Target, a four helix bundle protein from Bacteroidota: MKGSENIIVKLTFDFALEIINYCETLEANKRFVIANQLLKSGTSIGTNVREAQNAESKKDFIHKFKIAAKEIEETIYWLDLCHFSKSYPDCSHLKTQIQPITKIIKI

Starting binder, a nanobody (VHH): EVQLLESGGGLVQPGGSLRLSCAASGRTSSIAVMGWFRQAPGKGREFVATIFIEYGYPYYGDSVKGRFTISRDNSKNTAYLQMNSLRAEDTAVYYCAAVTEDDLEELLYNEFPYWGQGTQVTVSS

The predicted pose of the binder on its target:
Amino acid sequence: MKGSENIIVKLTFDFALEIINYCETLEANKRFVIANQLLKSGTSIGTNVREAQNAESKKDFIHKFKIAAKEIEETIYWLDLCHFSKSYPDCSHLKTQIQPITKIIKI
Amino acid sequence: EVQLLESGGGLVQPGGSLRLSCAASGRTSSIAVMGWFRQAPGKGREFVATIFIEYGYPYYGDSVKGRFTISRDNSKNTAYLQMNSLRAEDTAVYYCAAVTEDDLEELLYNEFPYWGQGTQVTVSS
């Protein structure tokens, strides 16, 4: 898989896969609106990290990671809503998985 | 400064198991990530596994996923790599690597600032 040689690229790609799986569970439970929002923000972290690998300047590189950081904050918000909402499927593994990603990207 | 010392390498038959250890010394309280890389003869250095020390979150390279397990013992400042179902293609020098909290930005560039000397793992009949 091209673009997955970097540890942060691999971490964000695997997170995106788990987001997809969780969002499919949300859709199975008729939570379509939250699923759509979480899918967009959760997978956008990895797309911006991948775009940064092709940056042609340090300024562009930093900009892409700043966008990824914004997507992280939005994703955490949606996960918190899922976590504190009664009858939503458990998302604790996603809340754990995003922590190392957050620590690396929000430098 | 952080210093890393690997142990546990050796000769093993295909299908066998080995457990590698990486003991950290120096400013160990600042270590954020520990991991393992390997280099086979004539090949580049390959990512094997990492673990985030605070959360215990592991991550694995595709070629070892399901066969290798990384863990840590924070009281001993040591990371372990349990290698099961070993194959000939696992033959390599295995290097421990680390990133401190102050150096986390190096991971944006896929860089680990601290490395051990390596331990040889040979899988042969």

The site was largely helical. It brought together target residues near the N-terminus (N6, I7, K10, L11, D14), the aromatic pair F61 and F65, and a C-terminal stretch from Q97 to I107. The nanobody met this surface mainly through CDR2 and CDR3. Numbering is sequential along each chain and follows no antibody scheme. All structures and binding effects described here came from computation, not measurement.

## Round 1: E54W

In the starting binder, E54 of CDR2 formed a salt bridge with target K103. With E54W, the binder was predicted to grip the target worse. The variant could not be placed reliably on the target, so its contacts were unknown. Trading a complementary charge for a bulky neutral ring was a plausible cause. The starting design remained the running best.

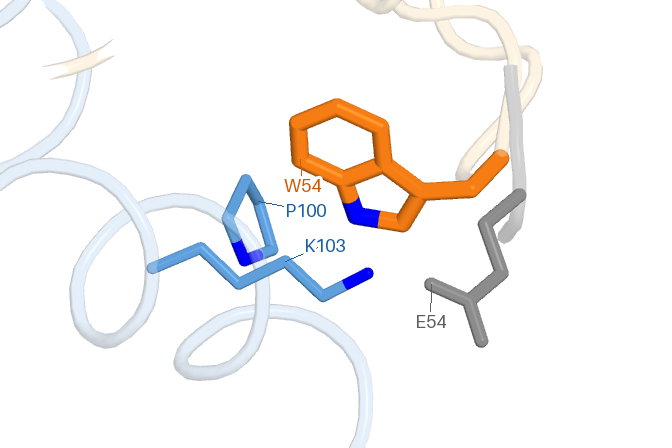
E54W near target P100 and K103, with the old side chain in gray, the new one in orange and target residues in blue. Here and below, any dashes link polar atoms that lie close in one sampled model; the text follows the consensus of the predictions, so the two can differ.

## Round 2: L104S

Binder L104, in CDR3, rested against target K103. After L104S, the binder showed a predicted loss in affinity relative to the running best. No dependable model of the complex emerged. Serine was probably too small and polar to cover the hydrocarbon part of the lysine, and leucine stayed.

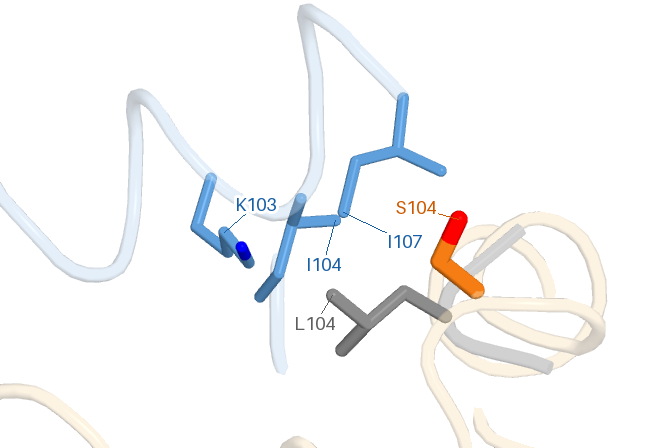
L104S beside target K103, I104 and I107.

## Round 3: Y109M

Y109M replaced a CDR3 tyrosine that lay against target F61. The computed verdict was an impaired binder. Its position on the target was uncertain, but a flexible methionine may have been a poor stand-in for a rigid ring with a hydroxyl group. The substitution was dropped.

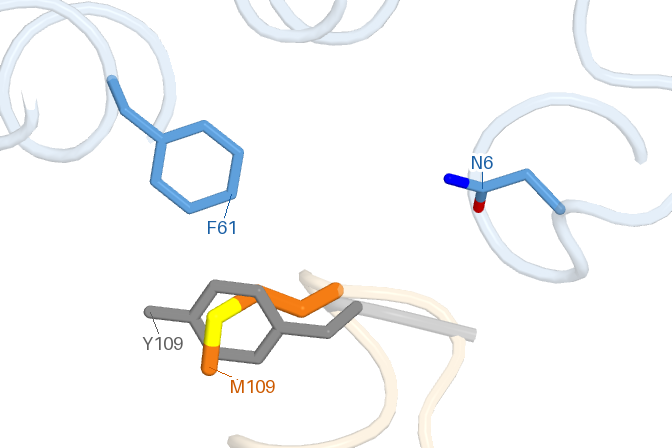
Y109M with target N6 and F61.

## Round 4: Y57L

Y57 of CDR2 touched target Q97 and made a hydrogen bond to it. With Y57L, the binder was predicted to grip the target better. Leucine gave up Q97 and settled against target P100. A compact nonpolar contact with the proline ring was apparently worth more than a hydrogen bond for which water could compete. Y57L entered the running best.

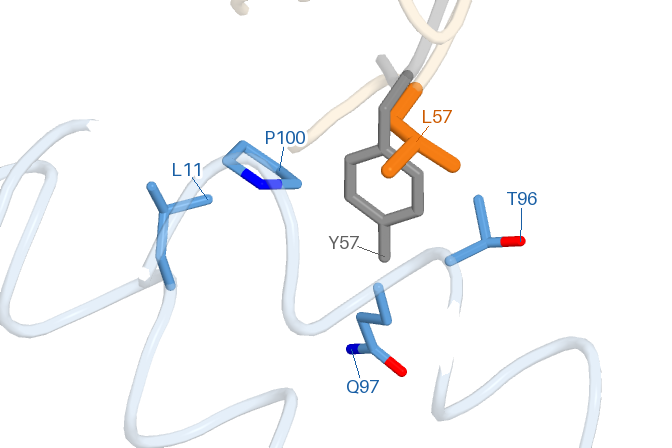
Y57L among target L11, T96, Q97 and P100.

## Round 5: E105F

Binder E105, in CDR3, leaned on target I107. After E105F, modelled affinity fell below that of the running best. Although phenylalanine is the more hydrophobic residue, it only grazed I107. The rigid ring probably could not follow the path of the flexible glutamate, which was retained.

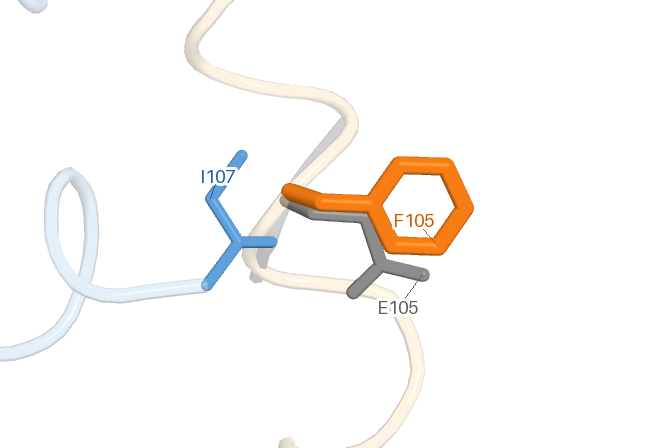
E105F next to target I107.

## Round 6: F112N

F112N changed a CDR3 phenylalanine that sat against target I7. The predicted verdict was a severely impaired binder, and the substitution was discarded. The complex could not be modelled with confidence. A short polar amide presumably offered the isoleucine little of the nonpolar cover that the ring had provided.

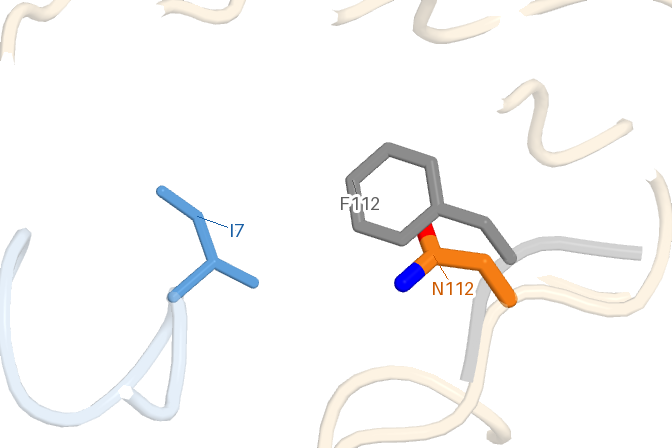
F112N next to target I7.

## Round 7: F112W

The same phenylalanine, still in contact with target I7, was next exchanged for tryptophan. With F112W, the binder was expected to grip the target better, and it became the running best. The contacts did not explain the gain: W112 only brushed I7, and binder N110 lost its hydrogen bond to the I7 backbone.

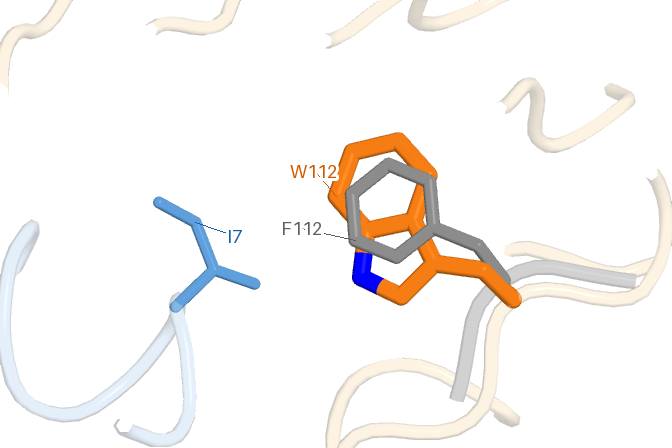
F112W beside target I7.

## Round 8: L104F

L104F put an aromatic ring in place of the CDR3 leucine that touched target K103. The binder showed a computed loss in affinity relative to the running best. F104 reached both K103 and I104 of the target, but binder L108 lost contact with target I105. The extra bulk may have shifted the loop. Having outperformed both a smaller and a larger residue, leucine was kept.

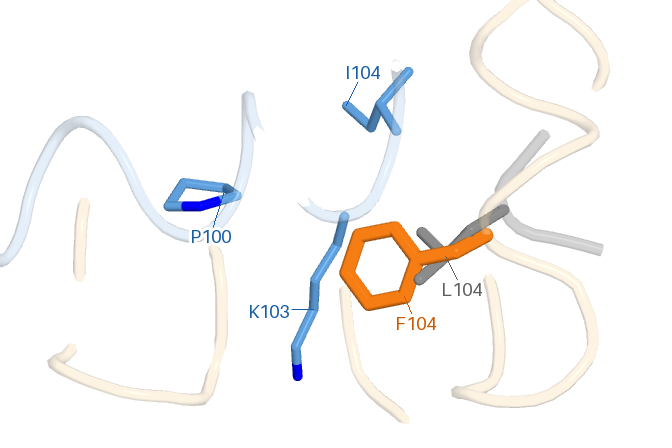
L104F with target P100, K103 and I104.

## Round 9: L108W

L108W enlarged a CDR3 residue that nestled against target F65, I104 and I105. The modelled verdict was an improved binder. Tryptophan kept those partners and added target F61 and I107. It also made a hydrogen bond to the backbone of target I104, while its own backbone bonded to target N6. Elsewhere, binder Y55 parted from target T96.

The indole seemed well suited to this patch, since it could fill a broad hydrophobic space and still donate a hydrogen bond through its NH. L108W was carried forward with Y57L and F112W.

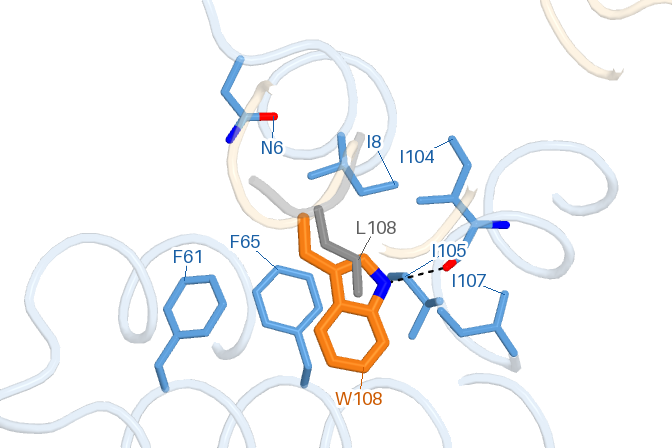
L108W amid target N6, F61, F65, I104, I105 and I107.

## Round 10: N110G

N110 of CDR3 lay against target N6. With N110G, the binder was predicted to hold the target more tightly. Glycine made only glancing contact with target M1 and N6, but binder W112 now sat firmly on target I7. Binder T50 lost its contact with I7, and binder D62 lost a salt bridge to target K10. Removing the side chain may have given the loop the room or flexibility to seat itself better. N110G joined the running best.

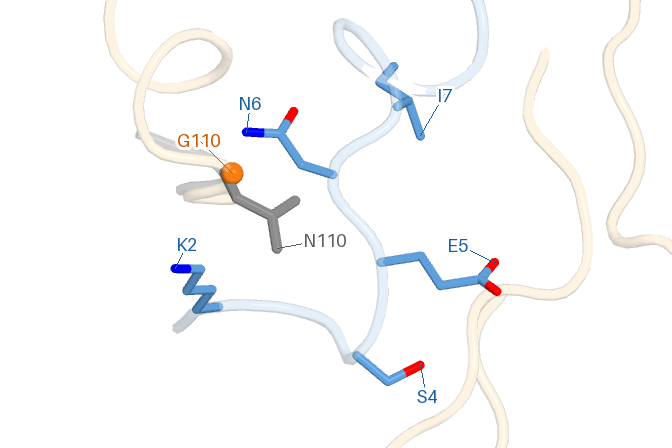
N110G near target K2, S4, E5, N6 and I7.

## Round 11: G110E

G110E restored a side chain where glycine had skimmed target M1 and N6. The computed verdict was a greatly impaired binder. Glutamate touched N6 and made a hydrogen bond to the backbone of target I7, much as the original asparagine once had. Those added contacts were perhaps outweighed by crowding, loop strain or a negative charge near target E5. Glycine stayed.

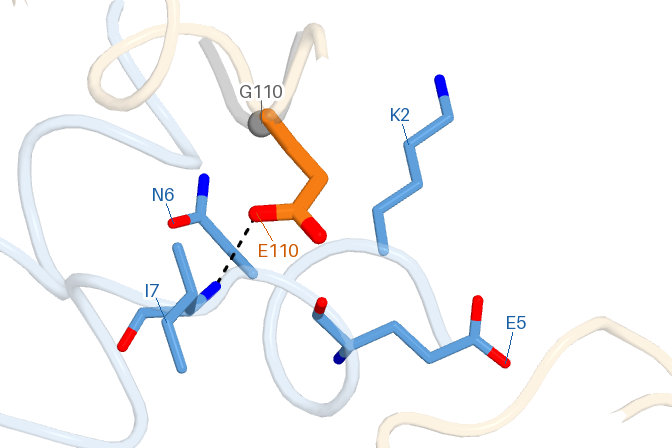
G110E near target K2, E5, N6 and I7.

## Round 12: L107S

Binder L107, in CDR3, bridged target I7 and I104. After L107S, the binder showed a large predicted loss in affinity relative to the running best. Serine made only faint contact with target N6, I8 and I104. Binder W112 also came away from I7, although binder Y59 gained a contact there. Leucine probably acted as a hydrophobic plug between the two target segments, and it was retained.

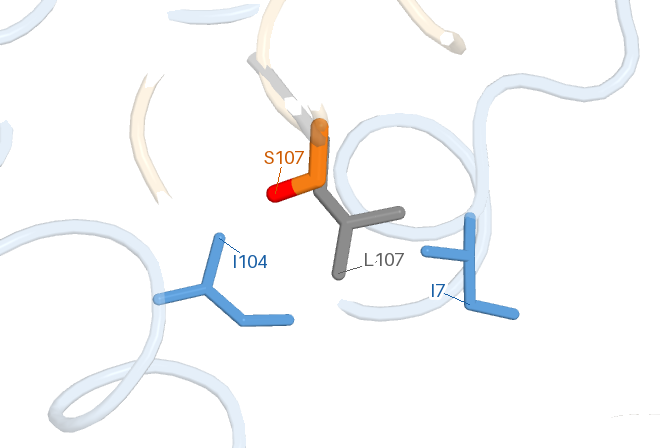
L107S with target I7 and I104.

## Round 13: W112R

W112 of CDR3 covered target I7 in the running best. With W112R, the binder was predicted to grip the target far worse. No trustworthy placement was found for it. Together with the asparagine result, this suggested that the position needed an aromatic, nonpolar face, which a long charged side chain could not supply. Tryptophan remained.

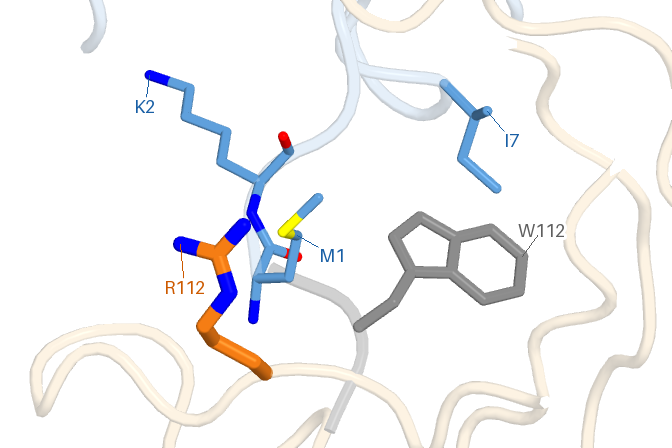
W112R, with the variant overlaid on the earlier design's pose, near target M1, K2 and I7.

## Round 14: W108I

W108I removed the indole that spanned target F61, F65, I104, I105 and I107. The modelled verdict was a much weaker binder, so tryptophan was kept. Isoleucine still met F61, F65 and I104, and the backbone bond to target N6 survived. However, it reached neither I105 nor I107, and the hydrogen bond to the I104 backbone was gone.

Binder Y59 also lost its contact with target K10 and its hydrogen bond to target D14, and new contacts from binder T50, Y55 and Y60 did not compensate. Hydrophobicity alone seemed unable to replace the reach and NH of the indole.

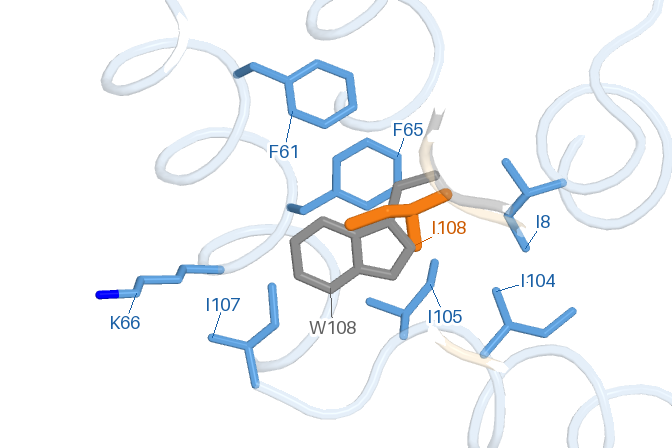
W108I amid target F61, F65, I104, I105 and I107.

## Round 15: Y109F

Y109F removed just the hydroxyl from the CDR3 tyrosine resting on target F61. Predicted affinity dropped relative to the running best, and the substitution was set aside. The ring still met F61, so the contacts gave no explanation. Methionine had also lacked the hydroxyl, which may have helped by interacting with water or nearby polar groups.

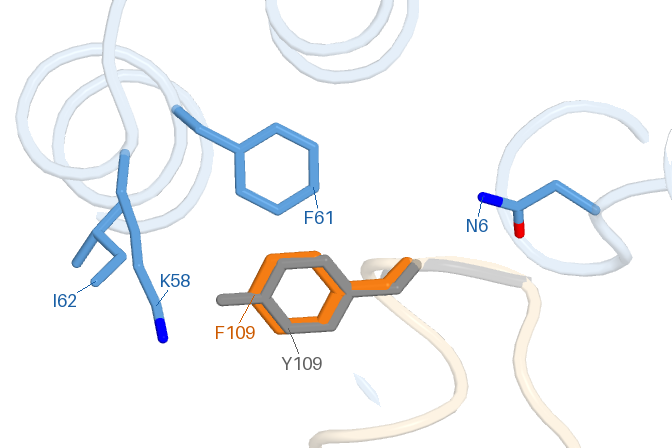
Y109F with target N6, K58, F61 and I62.

## Round 16: F52L

F52 of CDR2 touched target L11, P100 and I104. With F52L, the binder was expected to grip the target worse. Leucine retained only P100. Binder Y59 lost its hold on target D14 and binder W112 left target I7, while binder T50 regained contact with I7. The wider ring was probably needed to span the helices, and phenylalanine stayed.

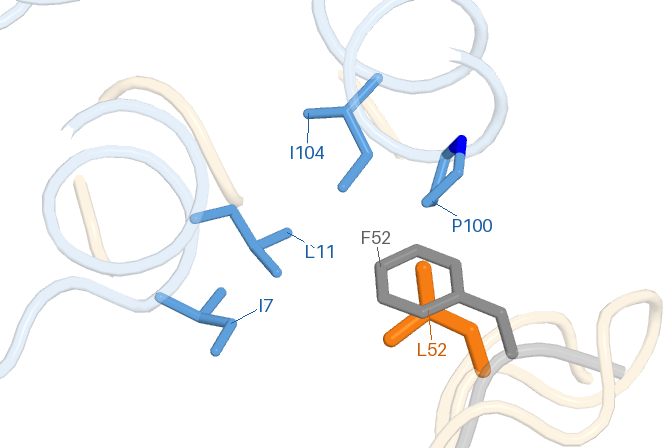
F52L among target I7, L11, P100 and I104.

## The final design

The best design overall emerged in round 10 and carried Y57L, L108W, N110G and F112W. It was predicted to bind far better than the starting nanobody, and its interface was modelled with confidence.

Final binder: EVQLLESGGGLVQPGGSLRLSCAASGRTSSIAVMGWFRQAPGKGREFVATIFIEYGLPYYGDSVKGRFTISRDNSKNTAYLQMNSLRAEDTAVYYCAAVTEDDLEELWYGEWPYWGQGTQVTVSS

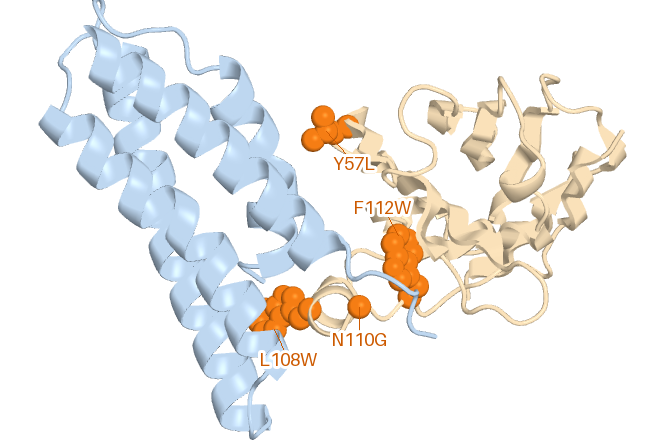
The whole final complex, with the target in pale blue, the binder in pale orange and the side chains that differ from the start as orange spheres.

## What the target wanted from a binder

The predictions favored a hydrophobic CDR3 face built on binder positions 107, 108 and 112. Tryptophan at 108 covered the target patch from F61 and F65 to I104, I105 and I107, and added a hydrogen bond. Leucine at 107 linked target I7 and I104, and an aromatic residue at 112, preferably tryptophan, covered I7. Between them, glycine was the best residue tried at 110. Binder L104, E105 and Y109 each outperformed their replacements.

In CDR2, the predictions favored phenylalanine at 52 to span target L11, P100 and I104, and leucine at 57 against P100. They also favored keeping the acidic E54, which joined binder E101 in pairing with target K103.

The largest predicted losses came from polar or charged residues at binder 107 and 112, glutamate at 110, and shrinking 108 to isoleucine. Aromatic rings at 54, 104 and 105 were also disfavored, so added bulk appeared to help only where the target's shape could accommodate it.